# An antibody Fv against NapD, edit by edit

The starting design is an antibody Fv modelled on NapD, the periplasmic nitrate reductase chaperone from Verrucomicrobiaceae.

Target: MPISGLVITLAEDCRLAQEAVTALAARPEIMMGARQQRWLPVAVDGRDQTHSREVHDWIGLQPGVTFVDVTSVSFEIDSPLSAEVGHT

Starting design: VH: EVQLQQSGPGLVKPSQTLSLTCAISGDSISNSKFAWNWIRQSPSRGLEWLGRTFVFGGGTNDYAVSVKSRITINPDTSKNQFSLQLNSVTPEDTAVYYCARLSGSGYTGGRPPGLDVWGQGTMVTVSS VL: QAVVTQPASVSGSPGQSITISCTGTSSNIGRFNRVSWYQQHPGKAPKLIIYEVSKRPSGISYRFSGSKSGNTASLTISGLQAEDEANYYCSSLGAEDSFGGGTKVTVL

Predicted complex (target, then binder):
Amino acid sequence: MPISGLVITLAEDCRLAQEAVTALAARPEIMMGARQQRWLPVAVDGRDQTHSREVHDWIGLQPGVTFVDVTSVSFEIDSPLSAEVGHT
Amino acid sequence: EVQLQQSGPGLVKPSQTLSLTCAISGDSISNSKFAWNWIRQSPSRGLEWLGRTFVFGGGTNDYAVSVKSRITINPDTSKNQFSLQLNSVTPEDTAVYYCARLSGSGYTGGRPPGLDVWGQGTMVTVSS
Amino acid sequence: QAVVTQPASVSGSPGQSITISCTGTSSNIGRFNRVSWYQQHPGKAPKLIIYEVSKRPSGISYRFSGSKSGNTASLTISGLQAEDEANYYCSSLGAEDSFGGGTKVTVL
Repeated sequence: MPISGLVITLAEDCRLAQEAVTALAARPEIMMGARQQRWLPVAVDGRDQTHSREVHDWIGLQPGVTFVDVTSVSFEIDSPLSAEVGHT
Repeated sequence: EVQLQQSGPGLVKPSQTLSLTCAISGDSISNSKFAWNWIRQSPSRGLEWLGRTFVFGGGTNDYAVSVKSRITINPDTSKNQFSLQLNSVTPEDTAVYYCARLSGSGYTGGRPPGLDVWGQGTMVTVSS
Repeated sequence: QAVVTQPASVSGSPGQSITISCTGTSSNIGRFNRVSWYQQHPGKAPKLIIYEVSKRPSGISYRFSGSKSGNTASLTISGLQAEDEANYYCSSLGAEDSFGGGTKVTVL
């Protein structure tokens, strides 16, 4: 049961960006971090690997999301470790 | 004021399809803030989440593993309602069925995350 | 099989405080603050009374409070009244929503 850390890039259009934030917040498996301008850190607590991929793909389909960067995947559940930013 | 009104038959024969509808008034099924759920309740199993649909942004459906092979939830945006279909029912599917709105964590809205609006419930008996 | 576990029943006298436990795992209770509590009177739909472990929706009495320690969430009802006699369910929000088995509260 993996937890993935993402950094998403929001659209410059403020209305589209706000709609994306609202939509992500409606999904209970998505936890949002503190937004920094157009960057929004997100954790996805998926049911399994297939579900996590479906959630990641859905995030990328939002008109207010221009990029999804998967920065970490954690299998250890009792450690409140910070996600490390990765490059892909 | 948001209300959920349920409709559908209360008696279904074994092996048939259970079909229920939940009509939404006071809000839009396409609202990006909410997901729309089916839950059932029986004396032997208590409350059991069956699945949900989220329409905004291309849409998603999520189903409980226990019923995933038999369940379909269909939103109908033109009628502002969503339906439940559960195939191949047995007497173990006898329950009170509820529809409910899931209000997400409101980064911008402050709404309580949870099932905050419920339909009135529909008793469905699966029997010959 | 429930992902989270509640006692089947709890009783108390008017004016007392009672506590209902909801025990799960680090993945559903311990790690995140996504615990909700629902009150259900006979013949009625469940009603959300606590969200995010300890917060009350508007209109919910201060007599209801929630907390969490480790993998156990708790609902406390202080100043127990006859109308508190109902079933209470905890829920863990996630990829699948899970309900506890429910606790019947009896006011003696």

Numbering runs sequentially along each chain. All structures and outcomes here are computed, and none has been confirmed by experiment.

VH lies along the target's helix from E19 to A26 and the following loop at R27 and P28, with CDR-H2 also reaching target W58 and Q62. VL covers target strand residues I3, M31 and D45, plus R47 in a loop. Each trial edits the best design so far, called the parent.

## Trial 1: VH T108N/VL A95H

With VH T108N/VL A95H, predicted binding deteriorates sharply. In the parent, VH T108 in CDR-H3 grazes target Q18 and T22, while VL A95 in CDR-L3 packs against target G46 and R47. Histidine may be too bulky there, but the variant has no reliable pose, and neither edit can be singled out.

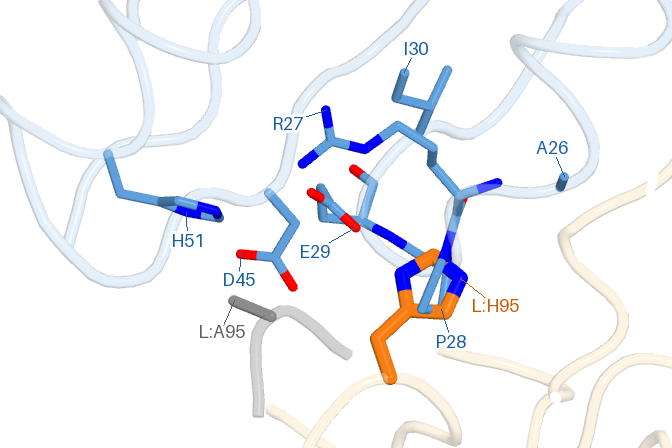
VL A95H, overlaid on the parent's pose near target R27, E29 and D45, with the old side chain gray, the new one orange and target residues blue. Only one of the repeated predictions is pictured each time, with dashes for its possible hydrogen bonds; the discussion ignores those that don't recur across predictions.

## Trial 2: VH G110S/P113F

Modelled binding by the VH G110S/P113F variant far surpasses the parent's. Neither CDR-H3 position previously made steady contact, and S110 still makes none. F113, however, packs on target P28, a favorable pairing of aromatic and proline rings. Elsewhere, VH Y107 gains hydrogen bonds to the backbone of target G33 and R35, and VL R31 gains packing on target D45, while VL R34 loses its salt bridge to that residue.

The new ring contact is a plausible cause, though either edit could also reshape the loop. Both are carried forward.

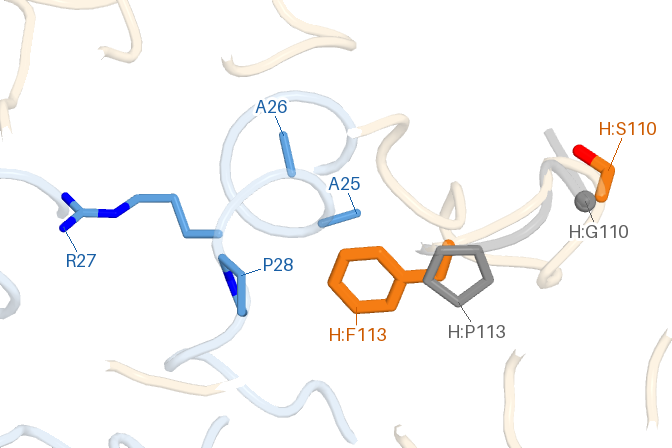
VH P113F and G110S with target A25 through P28.

## Trial 3: VH G57K

The VH G57K variant is predicted to bind less avidly than the parent. This CDR-H2 position keeps its backbone hydrogen bonds to target W58 and Q62, and lysine adds packing on target P63. VH F56 and T60 gain hydrogen bonds too, so the contacts do not explain the decline. Perhaps the turn needs glycine's backbone freedom.

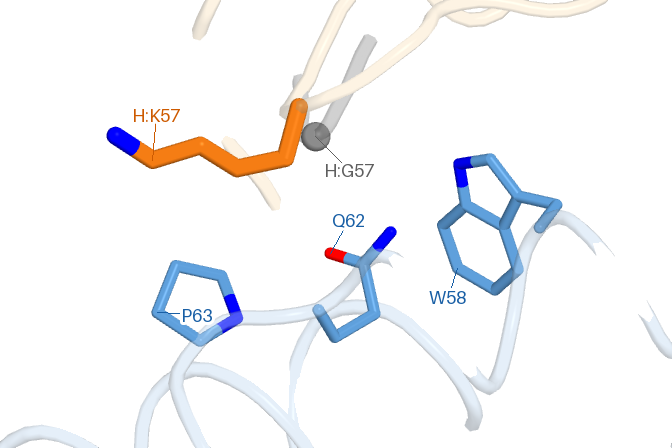
VH G57K beside target W58, Q62 and P63.

## Trial 4: VH K33D/L102M/Y107L/VL L93V

With VH K33D/L102M/Y107L/VL L93V, the binder is expected to hold the target much less firmly. In CDR-H3, VH Y107 had packed on target V21, M32, R35 and L40 and hydrogen-bonded to the backbone. Leucine, shorter and without a hydroxyl, makes no steady contact.

In CDR-H1, VH K33D reduces packing on target T22 to a graze, and VH S32 loses target A23. VH M102 preserves packing on target P28, and VL V93 in CDR-L3 firms up a marginal contact with it. The lost contacts probably outweigh that gain, but the edits cannot be separated.

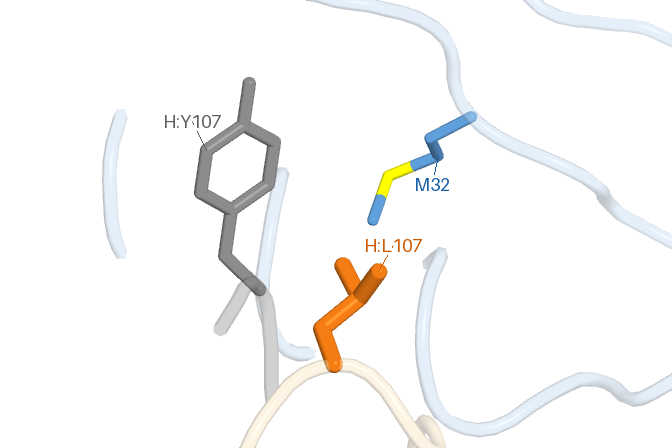
VH Y107L near target M32, with the parent overlaid on the variant's pose.

## Trial 5: VL R31N

On making VL R31N, predicted binding drops steeply. The CDR-L1 arginine packs on target I3 and D45 and forms a salt bridge with the latter. Asparagine has neither its reach nor its charge, which may be why the variant cannot be placed with confidence.

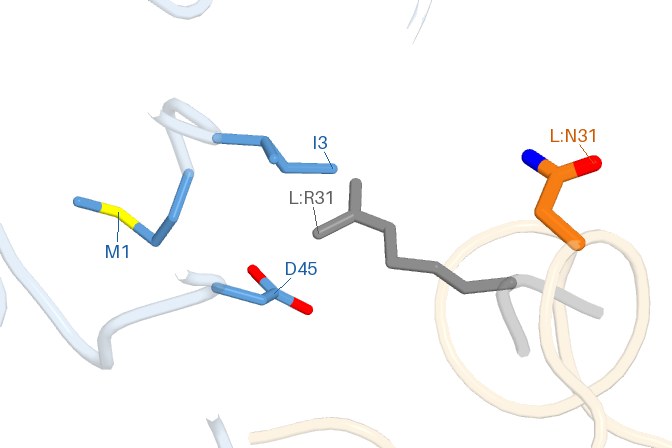
VL R31N, overlaid on the parent's pose, with target M1, I3 and D45.

## Trial 6: VH A35S/VL S26A/S27A/R34K

Next to the parent, the VH A35S/VL S26A/S27A/R34K variant is predicted to bind better. In CDR-L1, VL K34 retains the arginine's hydrogen bond to the backbone of target P28 and its contact with M31, but gives up the bond to I30 and the packing on P28. VL R31 also stops packing on target D45.

The other edits are peripheral. VH S35 loses a faint contact with target A26, VL A26 remains out of steady contact, and VL A27 just brushes target M1. These changes offer no clear reason for the gain. All four edits enter the parent.

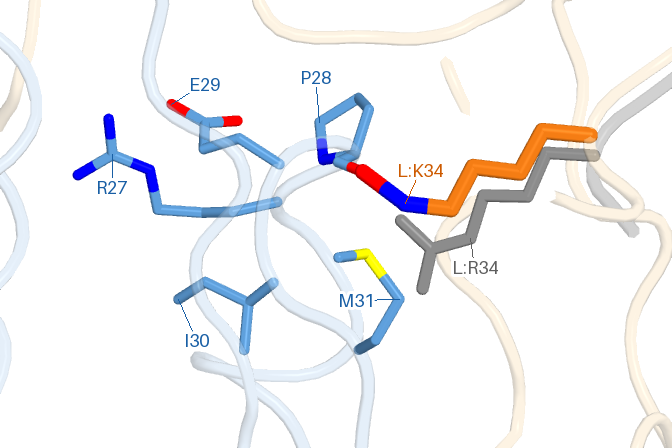
VL R34K beside target R27 through M31.

## Trial 7: VH F56M/G104S/S105G/VL L93N

For VH F56M/G104S/S105G/VL L93N, computed binding deteriorates greatly, and no dependable pose emerges. In the parent, VH F56 packs on target E19 and A23, VH G104 skims A25 and A26, and VH S105 forms a backbone hydrogen bond with A25. VL L93 is in light contact with target P28. Removing the ring or moving the glycine within CDR-H3 could each disturb the fit along the helix.

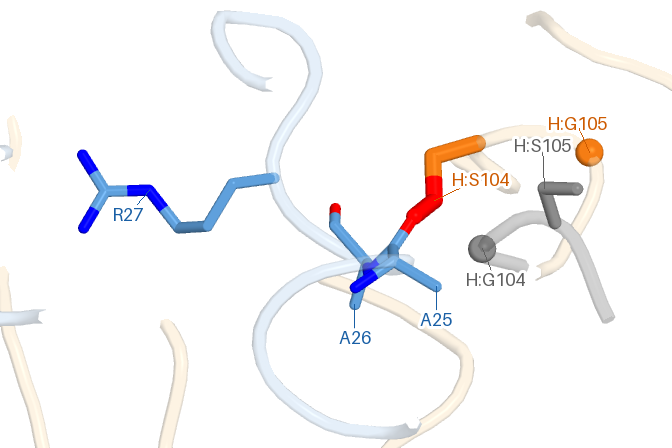
VH G104S and S105G with target A25, A26 and R27.

## Trial 8: VH G57K

On the current parent, predicted binding by the VH G57K variant trails far behind. Again the backbone bonds survive, lysine reaches target P63, and VH F56 and T60 gain hydrogen bonds. This time VH Y107 also loses its hold on target G33 and L40. Two declines suggest that lysine carries a cost here that added contacts cannot repay.

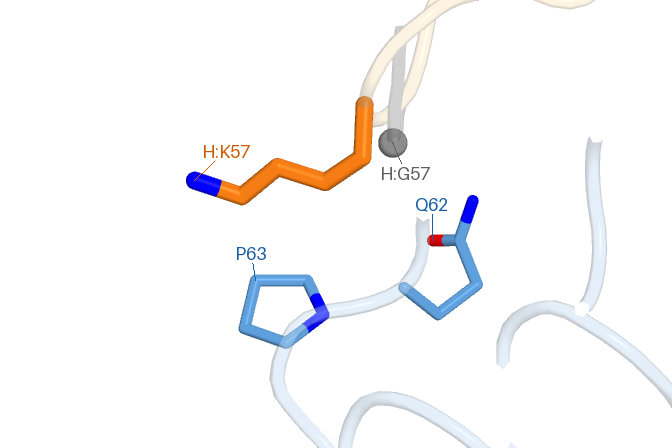
VH G57K beside target Q62 and P63.

## Trial 9: VH F56P/G57K/P112E/F113Y

The VH F56P/G57K/P112E/F113Y variant is expected to bind far less avidly than the parent. Proline removes the ring lying on target E19 and A23 and constrains the backbone beside the already unfavorable G57K. In CDR-H3, P112 had no steady contact, while tyrosine adds a hydroxyl to the ring on target P28. Without a trustworthy pose, each edit's share is unknown.

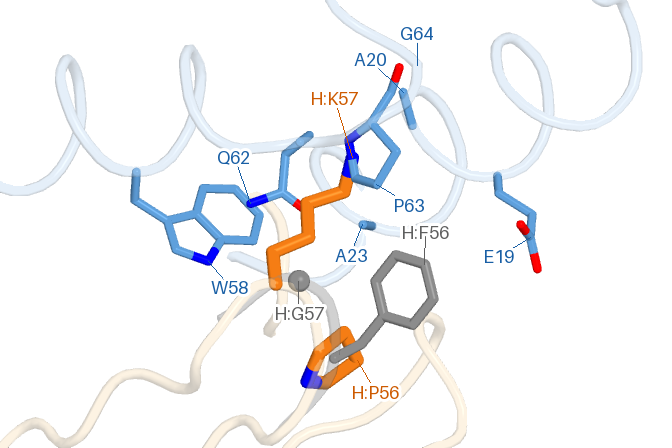
VH G57K and F56P, overlaid on the parent's pose, near target E19, A23, W58 and Q62.

## Trial 10: VH T60N/F113L

With VH T60N/F113L, the modelled grip on the target is much weaker. In CDR-H2, T60 packs on target R27 and W58, whereas asparagine offers only a hydrogen bond to R27. L113 loses the contact with target P28, and VH Y107 slips off target L40. Both edits remove packing, so either could be responsible.

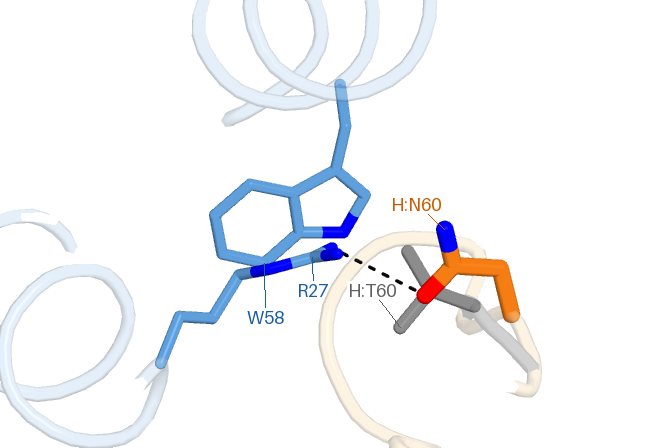
VH T60N beside target R27 and W58.

## Trial 11: VH S105K

With VH S105K, predicted binding goes up. This CDR-H3 position keeps its backbone hydrogen bond with target A25, and lysine gains no contact. VH Y107 even loses its packing on target V21 and its bonds to G33 and R35. The contacts leave the gain unexplained, although a positive charge might suit this acidic target. The edit is carried forward.

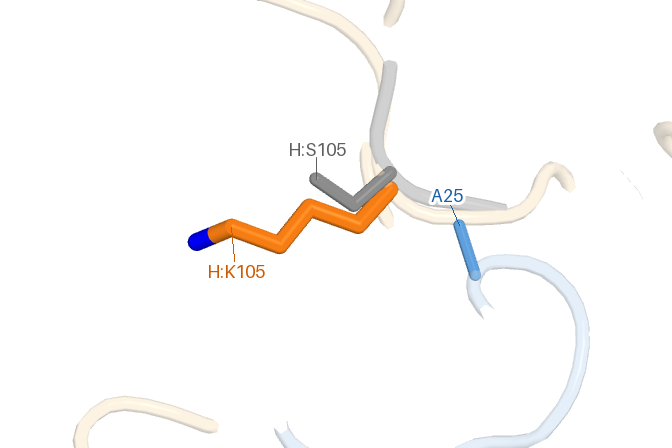
VH S105K beside target A25.

## Trial 12: VH Y107R

Next to the parent, the VH Y107R variant is predicted to bind about equally well. By now the tyrosine's only contact is a hydrogen bond to target Q18, and arginine makes no steady contact. The position seems to contribute little in this parent, which keeps Y107.

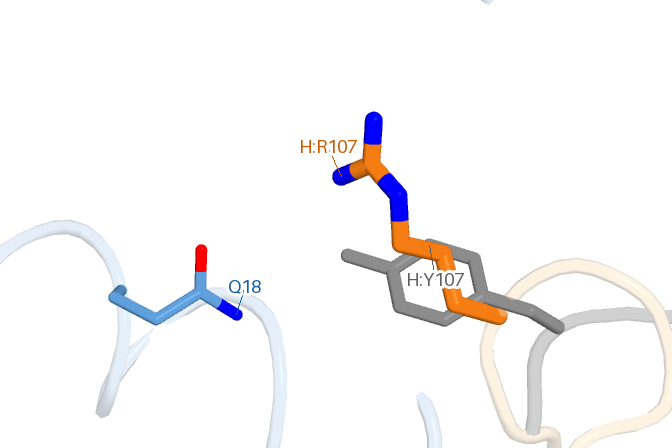
VH Y107R near target Q18.

## Trial 13: VH K105L

For VH K105L, computed binding deteriorates markedly. The backbone bond to target A25 persists and VL K34 gains packing on target M31, so the contacts again give no explanation. Taken together, serine, lysine and leucine suggest a position that prefers a polar side chain, perhaps because it faces solvent.

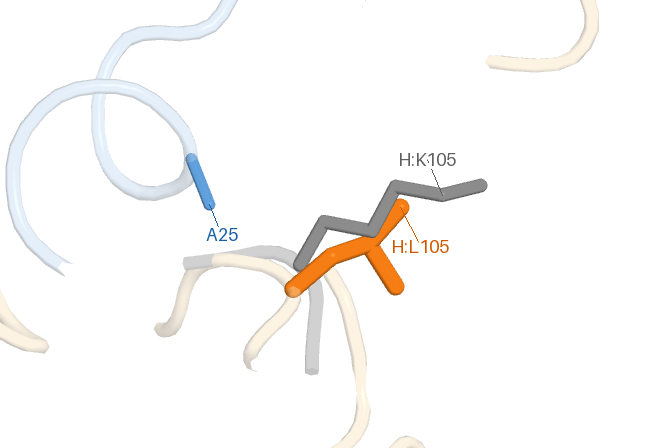
VH K105L beside target A25.

## Trial 14: VL G94V

Predicted binding by the VL G94V variant falls well short of the parent's. The CDR-L3 glycine brushes target P28 and E29, while valine brushes only P28. VH D62, in the framework, switches its salt bridge from target R27 to R47, and VL K34 gains packing on target M31. A branched side chain may strain the loop or shift how the Fv sits.

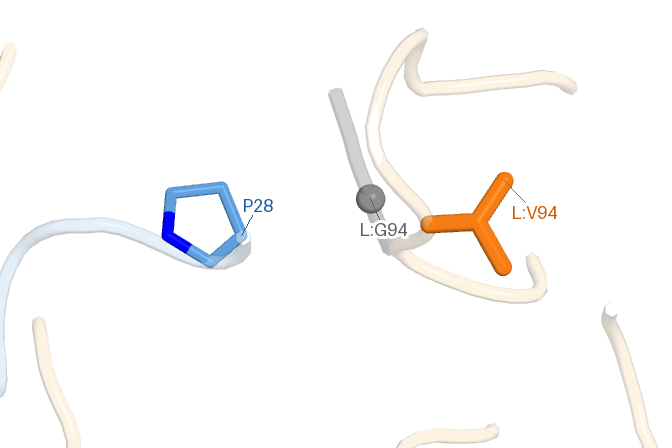
VL G94V beside target P28.

## Trial 15: VH S32E/G57Y/R111I/VL L93F

The VH S32E/G57Y/R111I/VL L93F variant is predicted to bind far less avidly, with no reliable pose. In CDR-H1, VH S32 hydrogen-bonds to target E19 and packs on A23, so glutamate would bring like charges together. Tyrosine adds bulk at VH G57, where lysine already fared poorly. VH R111 and VL L93 only graze target T22 and P28, respectively. No single cause is isolated.

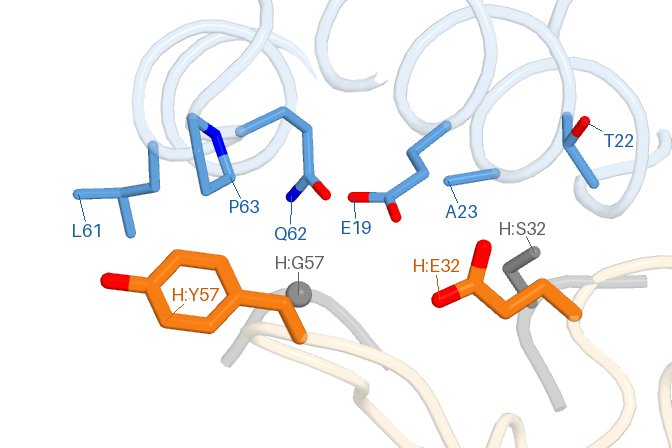
VH G57Y and S32E near target E19, A23, Q62 and P63.

## The final design

The best design comes from trial 11 and carries VH A35S/S105K/G110S/P113F and VL S26A/S27A/R34K. Its modelled interface is confident, and it is predicted to bind far better than the start.

Final design: VH: EVQLQQSGPGLVKPSQTLSLTCAISGDSISNSKFSWNWIRQSPSRGLEWLGRTFVFGGGTNDYAVSVKSRITINPDTSKNQFSLQLNSVTPEDTAVYYCARLSGKGYTGSRPFGLDVWGQGTMVTVSS VL: QAVVTQPASVSGSPGQSITISCTGTAANIGRFNKVSWYQQHPGKAPKLIIYEVSKRPSGISYRFSGSKSGNTASLTISGLQAEDEANYYCSSLGAEDSFGGGTKVTVL

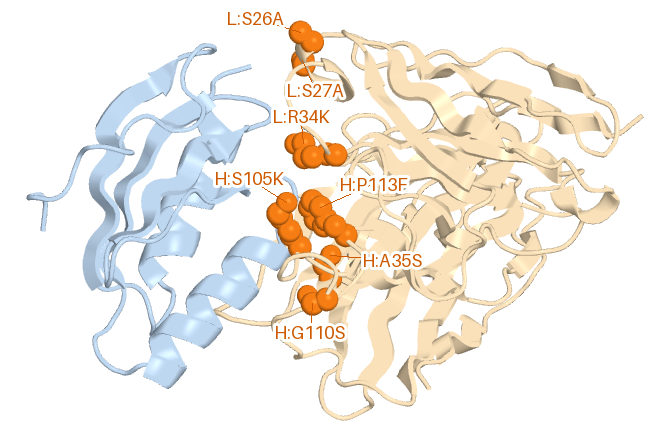
The final complex, with the target pale blue, the binder pale orange and side chains that differ from the start as orange spheres.

## What NapD wants from a binder

The predictions favor packing around target P28, supplied by VH R52, L102 and an aromatic F113. Along the helix and target W58, the best design keeps rings at VH F54 and F56 and packing from VH K33 and T60. VH S32 hydrogen-bonds to target E19, and VH D62 pairs with target R27. VL F32 covers target I3, M31 and D45, while VL K34 bonds to the P28 backbone. Support for these choices comes from contacts and grouped edits.

Single edits give firmer guidance. The predictions favor glycine at VH 57 and VL 94, arginine at VL 31, and lysine at VH 105, while VH 107 tolerates arginine in the final setting. They argue against replacing those glycines with large or branched side chains, swapping VL R31 for a short neutral residue, or putting leucine at VH 105, even when an edit appears to add contacts.